The target is a tetratricopeptide repeat-containing protein from Pseudomonadota.

Target sequence: MKATTEILQLLSEVGYMACFKGDSVRSQAIMEGVDAIAREQSSIKMGVAVAKMYAGDMDGAISIFRDQVLAKEPDHMSAKCFLGIALNLSGEADEARTLFEEVSLRGNSDEKGIADFYLSK

Starting nanobody, numbered sequentially along the chain: QVQLVESGGGLVQSGDSLRLSCTASGRSLSNFDLGWYRQAPGKRRELVADITRDGSPEYADSVKGRFTISRDNTKDTVYLQMNSLKPEDTAVYYCNAFDRAAFLAYWGKGTQVTVSS

The predicted pose of the binder on its target:
Amino acid sequence: MKATTEILQLLSEVGYMACFKGDSVRSQAIMEGVDAIAREQSSIKMGVAVAKMYAGDMDGAISIFRDQVLAKEPDHMSAKCFLGIALNLSGEADEARTLFEEVSLRGNSDEKGIADFYLSK
Amino acid sequence: QVQLVESGGGLVQSGDSLRLSCTASGRSLSNFDLGWYRQAPGKRRELVADITRDGSPEYADSVKGRFTISRDNTKDTVYLQMNSLKPEDTAVYYCNAFDRAAFLAYWGKGTQVTVSS
């Protein structure tokens, strides 16, 4: 309970700040977006998946991004971005590169910046 | 949020030296891995040099021995000393800051370096 709450708190700060790069205004925009059922559900699942990445459980994170977030929202660029990171850390570089190439073309400016970094290594 | 501004680019002749600087605002760079990347026309952006938050540098093979990356965390600045420049070094050079804990990367807008023969 306490560790789960702290992880979700940390992930809200990291995941949404990572995606939108913000101050208090972007934090509020993320909270307002949570009222959409699909975005709210995806936001929770994104948070759990990123927490698993921090804990070193890349397989668990990959499963959530693929089977829960992207299965419902195939064009979720943040999920593709983080899935690429998790796959890269797991040694699946070819699949990760394919995802980053898509994010570099279709993501928002923050997502593109992350993808371009990984594509440039 | 981090904003990065590069400076020091320009037109030089083969064999010359240039020093690039990149200064951050918004957040301290002390916890970031920092780097310089370059993009020549028609090519992908590629790593030139990076330096970990602990100060460990790494270089692309094409620049080893000629370029030196360094960081000054008290000024939130990363430097690239470029010696013995070649026409092949002509590119837009980009500063990058990578937050390993958040998996986020920040880019500057780039500075043009042109090396004439």

All structures and binding outcomes here are computed, and none has been measured.

## Variant 1: A102->N

Binder A102, in CDR3, only grazes target Y54. With asparagine there, the variant underperforms the starting design in silico, so the start remains the current lead. No reliable pose emerges, and the contacts offer no explanation.

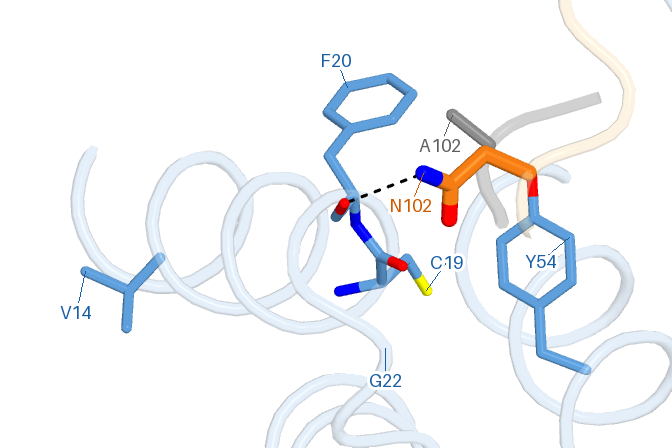
A102->N near target F20 and Y54, with the old side chain in gray, the new one in orange and target residues in blue. Each close-up shows one of several predicted models, with close polar atoms joined by dashes; a bond that most other predictions lack is treated as absent in the text.

## Variant 2: N96->I + A101->G + Y106->L

In the binder's CDR3, N96 rests against target F117, A101 brushes target Y54, and Y106 has no lasting contact. The combination underperforms in silico and is dropped. Its binding mode is uncertain. Glycine may loosen the loop, but its effect cannot be separated from the others.

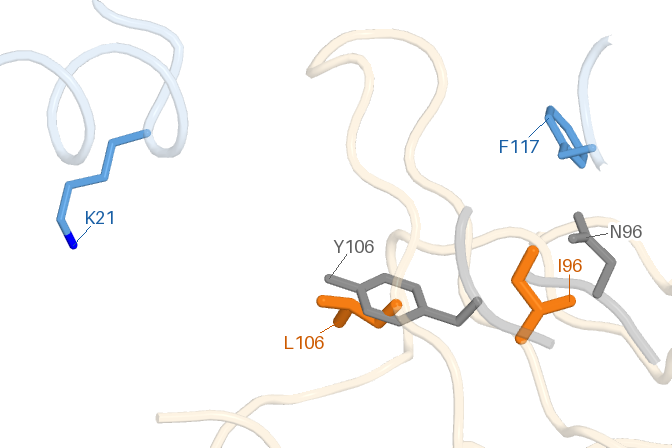
N96->I and Y106->L, with target K21 and F117.

## Variant 3: S28->T + A101->L + L104->M

Binder S28, in CDR1, makes no stable contact, while A101 skims target Y54 and L104 lies against target I114. In silico the variant is about level with the current lead, which stays. Binder L101 gains a backbone hydrogen bond with target Y54, M104 meets target D110 instead of I114, and T28 remains unengaged. These changes may be minor or may offset each other.

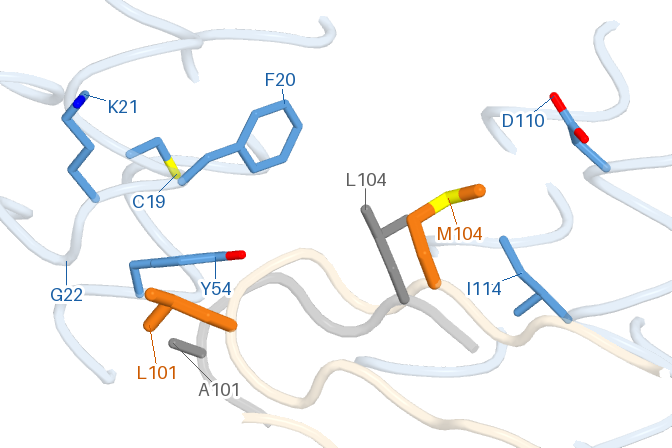
A101->L and L104->M, with target Y54, D110 and I114.

## Variant 4: A101->K + A102->V + L104->W

Both binder alanines lightly touch target Y54, and L104 sits on target I114. This variant outperforms the current lead in silico and replaces it.

Binder V102 nestles against target F20 and Y54, with a backbone hydrogen bond to the latter, and W104 spans target F82 and I114. Binder K101 has no steady partner, and F103 loses target M53. Wider coverage of the target's aromatic side chains probably helps, though no swap is tested alone.

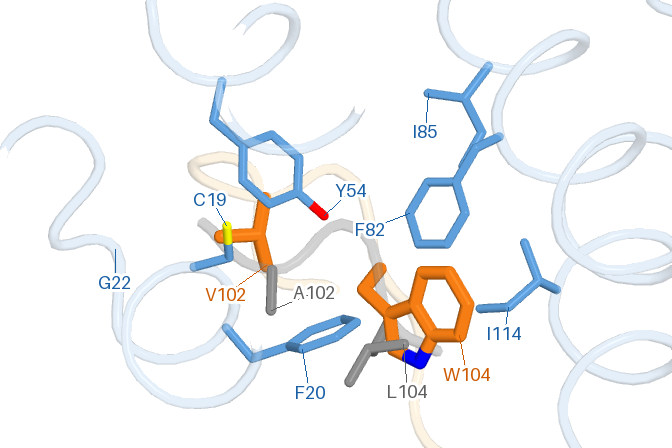
L104->W and A102->V, with target F20, Y54, F82 and I114.

## Variant 5: V102->I + F103->L + W104->E

Binder V102 contacts target F20 and Y54, and W104 covers target F82 and I114. Between them, F103 lies against target Y54, I85 and L89 and has a backbone hydrogen bond with target Y118. The result underperforms heavily in silico, with no dependable pose. A likely cause is that two aromatic rings leave a hydrophobic surface while a charge, costly to bury, arrives.

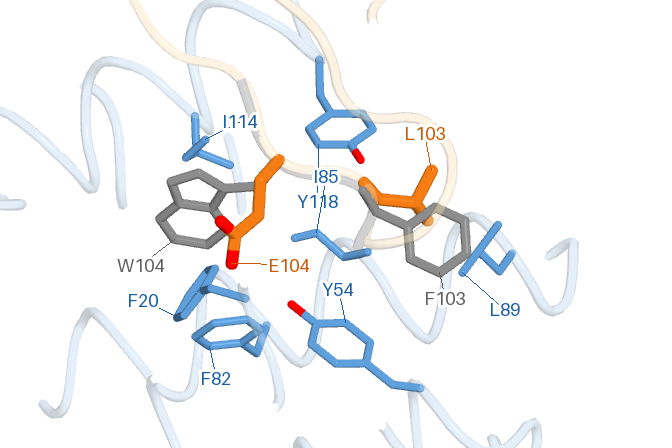
F103->L and W104->E overlaid on the earlier design's pose, with target Y54, F82, L89 and I114.

## Variant 6: R27->K + V102->P

Binder R27, in CDR1, has no regular partner, whereas V102 touches target F20 and shares a backbone hydrogen bond with target Y54. The pair underperforms by a wide margin in silico and cannot be placed with confidence. Proline lacks an amide hydrogen and restricts the backbone, so it may disrupt that bond or the loop's shape.

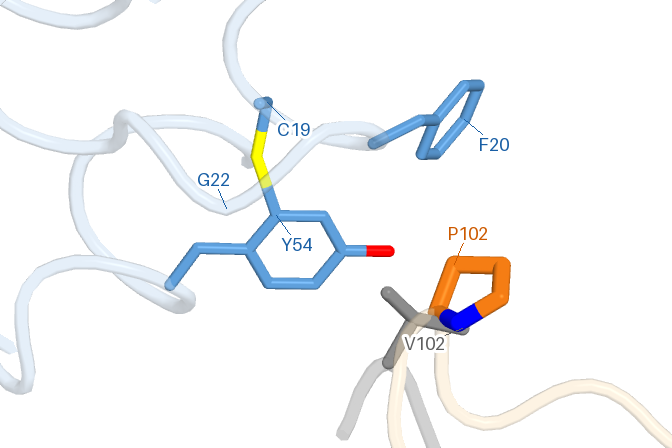
V102->P beside target F20 and Y54.

## Variant 7: A105->P

Binder A105, in CDR3, leans on target F117. This single swap outperforms the current lead in silico and is carried forward.

P105 touches both I114 and F117 of the target. In the binder framework, R44 now reaches target D116 and L119, and R45 gains a backbone hydrogen bond with target D116, although binder F103 lets go of target Y54 and I85. The proline ring adds nonpolar surface and may hold the loop in a suitable shape.

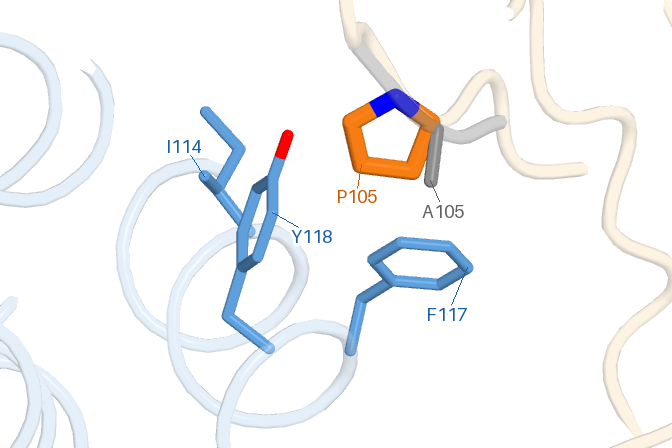
A105->P with target I114, F117 and Y118.

## Variant 8: F98->Y + F103->W

In CDR3, binder F98 rests on target F117, while F103 contacts target L89 and has a backbone hydrogen bond with target Y118. Together the swaps outperform the current lead in silico, and both are kept.

Binder Y98 retains target F117 and adds a hydrogen bond to target Y118. W103 keeps the old contacts and extends to target M53, Y54 and M58. The added hydroxyl, the broader ring or both could account for the gain.

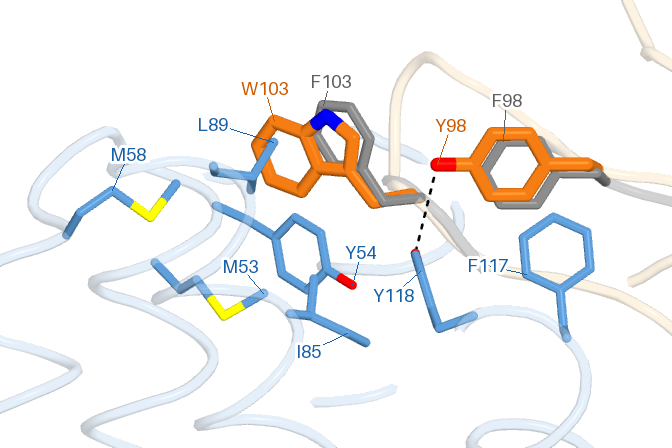
F103->W and F98->Y, with target M53, Y54, M58, L89, F117 and Y118.

## Variant 9: W103->H + P105->E + Y106->F

Binder W103 covers target M53, Y54, M58 and L89, P105 sits on target I114 and F117, and Y106 just reaches target F20. In silico this set underperforms severely and yields no trustworthy pose. Histidine is smaller and more polar than tryptophan, and glutamate is charged, so both plausibly suit these nonpolar sites poorly.

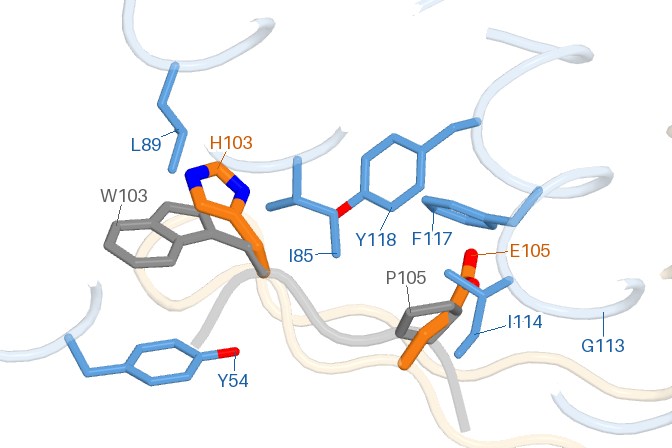
W103->H and P105->E overlaid on the earlier design's pose, with target Y54, L89, I114 and F117.

## Variant 10: V102->L + W103->F + P105->A

Binder V102 meets target F20 and Y54, W103 spreads over target M53, Y54, M58 and L89, and P105 contacts target I114 and F117. The variant greatly underperforms the current lead in silico.

L102 preserves valine's contacts. Binder F103 trades target M53 for I85, A105 loses target I114, and framework R44 and R45 release target D116. Undoing the proline, which helps as a single swap, probably contributes, and the smaller ring at 103 may too.

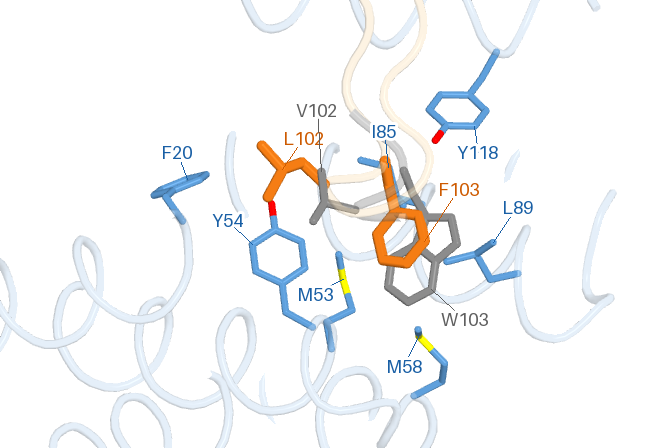
W103->F and V102->L, with target F20, M53, Y54, I85 and L89.

## Variant 11: N96->I + V102->F + Y106->F

Binder N96 touches target F117, V102 engages target F20 and Y54, and Y106 grazes target F20. With these swaps the design underperforms sharply in silico.

Binder I96 still meets target F117, and F106 has no stable contact. F102 keeps target F20 but loses Y54, backbone hydrogen bond included. The bond from binder Y98 to target Y118 also goes, as does the contact of W107 with target F117. A bulky ring at 102 may be displacing the loop.

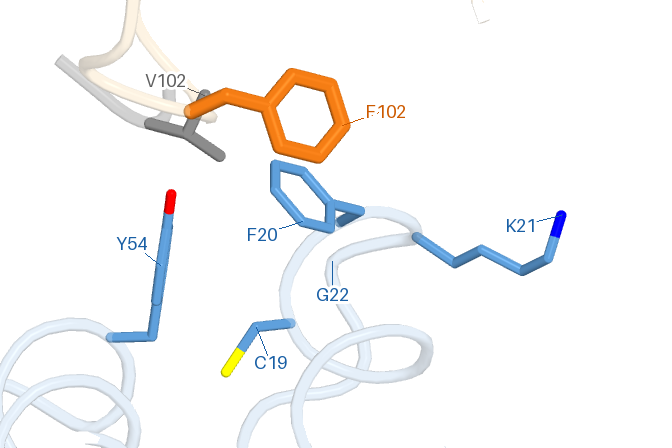
V102->F near target F20 and Y54.

## Variant 12: D50->T + Y98->N + Y106->R

Binder D50, in CDR2, forms a salt bridge with target K121. Y98 lies on target F117 and hydrogen-bonds to target Y118, and Y106 skims target F20. The variant underperforms by a large margin in silico, and its pose is unresolved. Losing the charge at 50 or the ring at 98 could each be costly.

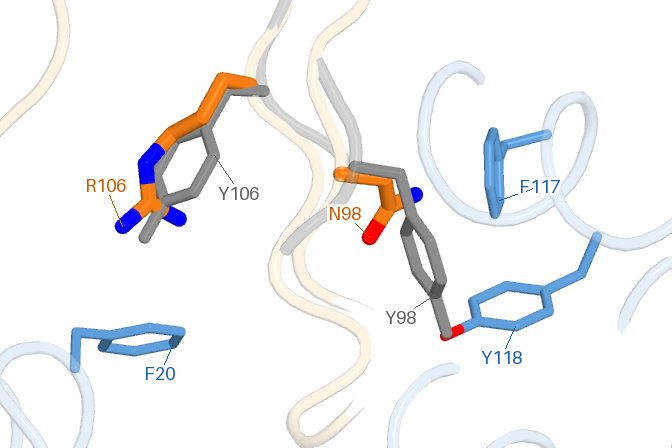
Y98->N and Y106->R overlaid on the earlier design's pose, with target F20, F117 and Y118.

## Variant 13: W103->F + W104->M + P105->A

Binder W103 contacts target M53, Y54, M58 and L89, W104 contacts target F20, F82, I85 and I114, and P105 contacts target I114 and F117. In silico, the three swaps leave the design underperforming badly.

Binder F103 gains target I85 but loses M58 and the backbone hydrogen bond with Y118. M104 holds only target I114, and A105 only target F117, while the framework parts from target D116. Shrinking three neighbors at once probably leaves too little side chain against the hydrophobic surface.

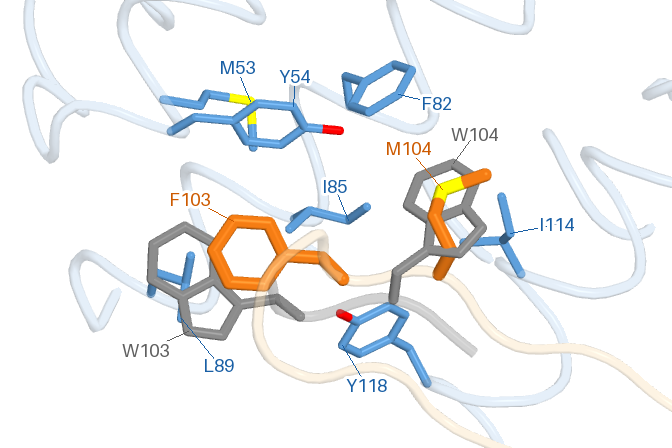
W103->F and W104->M, with target Y54, F82, I85, L89, I114 and Y118.

## Variant 14: F32->Y + V102->N + W104->M

Binder F32, in CDR1, has no persistent contact. V102 sits against target F20 and Y54, and W104 against target F20, F82, I85 and I114. The variant outperforms in silico and becomes the current lead.

Binder N102 hydrogen-bonds to target Y54, M104 touches target F82 and I114, and Y32 stays unengaged. Binder Y37 gains target S120 and W103 gains target I85, while the framework contacts with target D116 disappear. Flexible methionine may give W103 room to settle. Asparagine at 102 underperforms in variant 1, and methionine at 104 appears in variants 3 and 13 without a gain, so their value seems to depend on their neighbors.

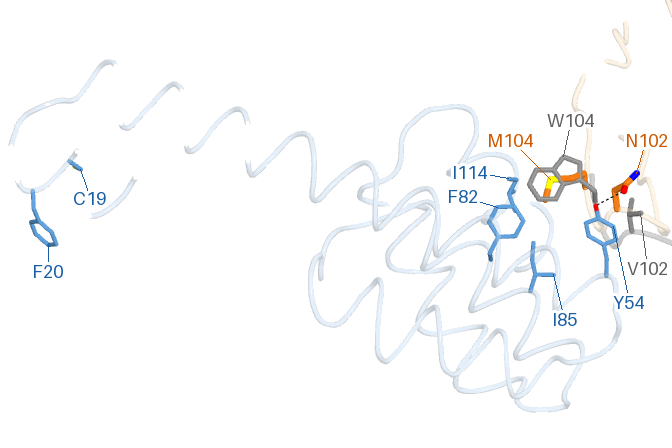
W104->M and V102->N, with target F20, Y54, F82 and I114.

## Variant 15: N96->S + K101->I + P105->N

Binder N96 rests on target F117, K101 brushes target Y54, and P105 lies across target I114 and F117. This combination strongly underperforms in silico, without a reliable pose. Small polar residues at 96 and 105 may cover target F117 poorly, and the loop loses proline's constraint.

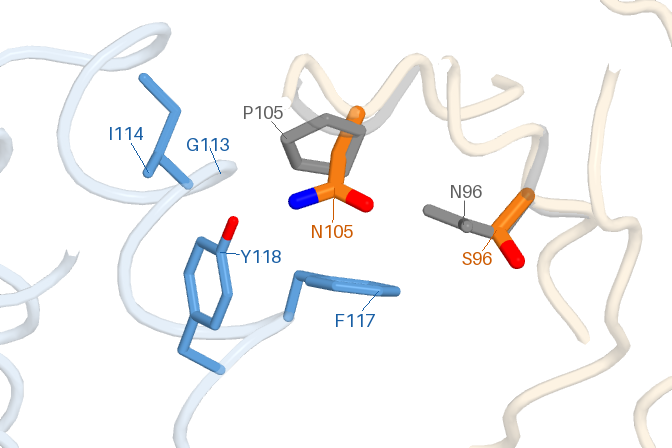
P105->N and N96->S overlaid on the earlier design's pose, with target I114 and F117.

## Variant 16: K101->N + W103->Y + P105->L

Binder K101 lightly meets target Y54, W103 covers target M53, Y54, I85 and L89, and P105 touches target I114 and F117. In silico the variant underperforms heavily, and its placement is uncertain. Position 103 stays aromatic and 105 stays nonpolar, which suggests that shape matters as well as chemical class.

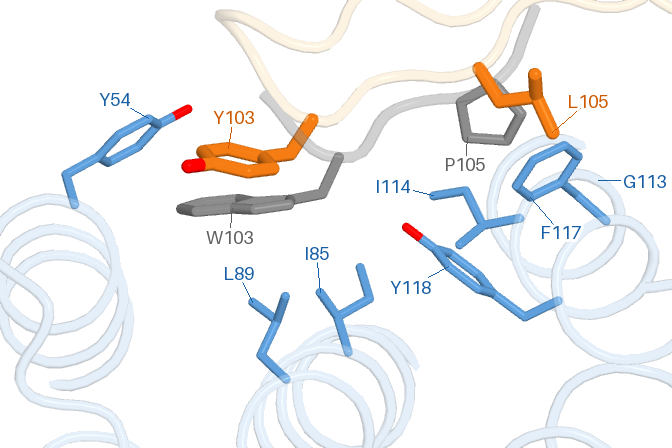
W103->Y and P105->L overlaid on the earlier design's pose, with target Y54, L89, I114 and F117.

## Variant 17: N96->L + Y98->D + P105->K

All three binder residues contact target F117. Y98 also hydrogen-bonds to target Y118, and P105 reaches target I114. The resulting design underperforms severely in silico and has no credible pose. Placing charges around the target's phenylalanine ring is a likely penalty.

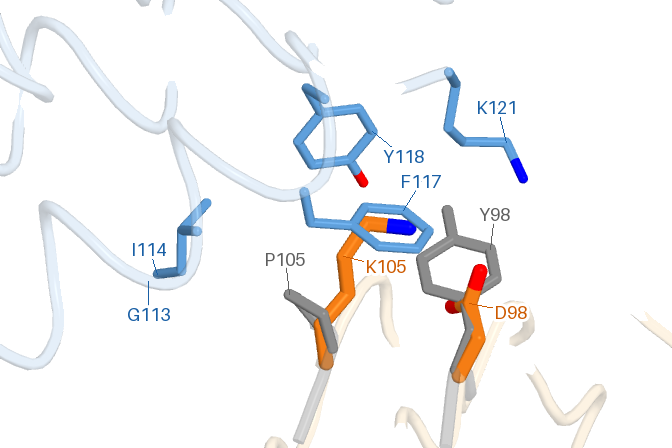
P105->K and Y98->D overlaid on the earlier design's pose, with target I114, F117 and Y118.

## Variant 18: N96->F + M104->Y + P105->T

Binder N96 lies on target F117, M104 on target F82 and I114, and P105 on target I114 and F117. By a wide margin, this variant underperforms in silico. Its contacts cannot be modelled confidently, but crowding by the new rings and loss of the proline are both possible causes.

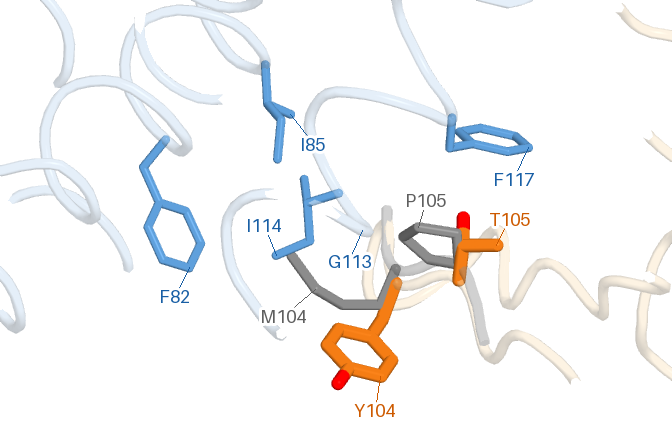
P105->T and M104->Y overlaid on the earlier design's pose, with target F82, I114 and F117.

## Final design and design guidance

Variant 14 is the best design and far outperforms the start in silico. Relative to the start, it carries F32->Y + F98->Y + A101->K + A102->N + F103->W + L104->M + A105->P, and its interface is predicted with confidence.

Final sequence: QVQLVESGGGLVQSGDSLRLSCTASGRSLSNYDLGWYRQAPGKRRELVADITRDGSPEYADSVKGRFTISRDNTKDTVYLQMNSLKPEDTAVYYCNAYDRKNWMPYWGKGTQVTVSS

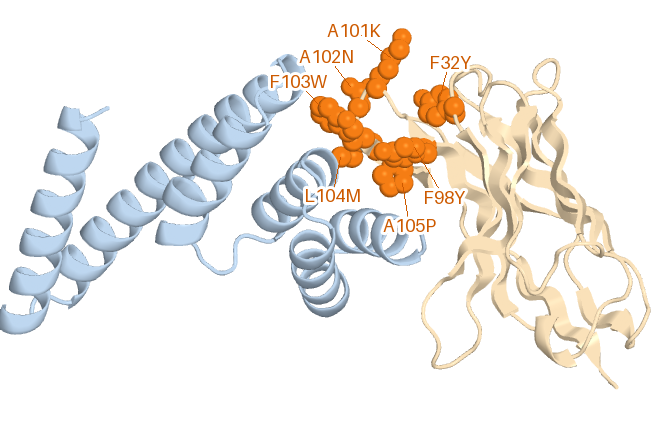
The final complex, with the target in pale blue, the binder in pale orange and side chains that differ from the start as orange spheres.

The predictions favor a CDR3 that fits closely over the target's hydrophobic helical surface. Binder position 103 suits tryptophan, which spans target M53, Y54, I85 and L89. Position 104 suits a nonpolar side chain, methionine or tryptophan depending on its neighbors, that reaches target F82 and I114. Proline at 105, against target I114 and F117, is the only gain isolated by a single swap.

Binder Y37, N96, Y98 and W107 also gather around target F117, so the framework carries part of the interface. Polar groups appear useful where they pair with a target tyrosine, as binder Y98 does with Y118 and N102 with Y54.

The predictions disfavor variants with charges at binder 98, 104 or 105, smaller side chains at 103, proline or phenylalanine at 102, or any tested replacement of P105. These warnings come from combined swaps, so the share of each is inferred.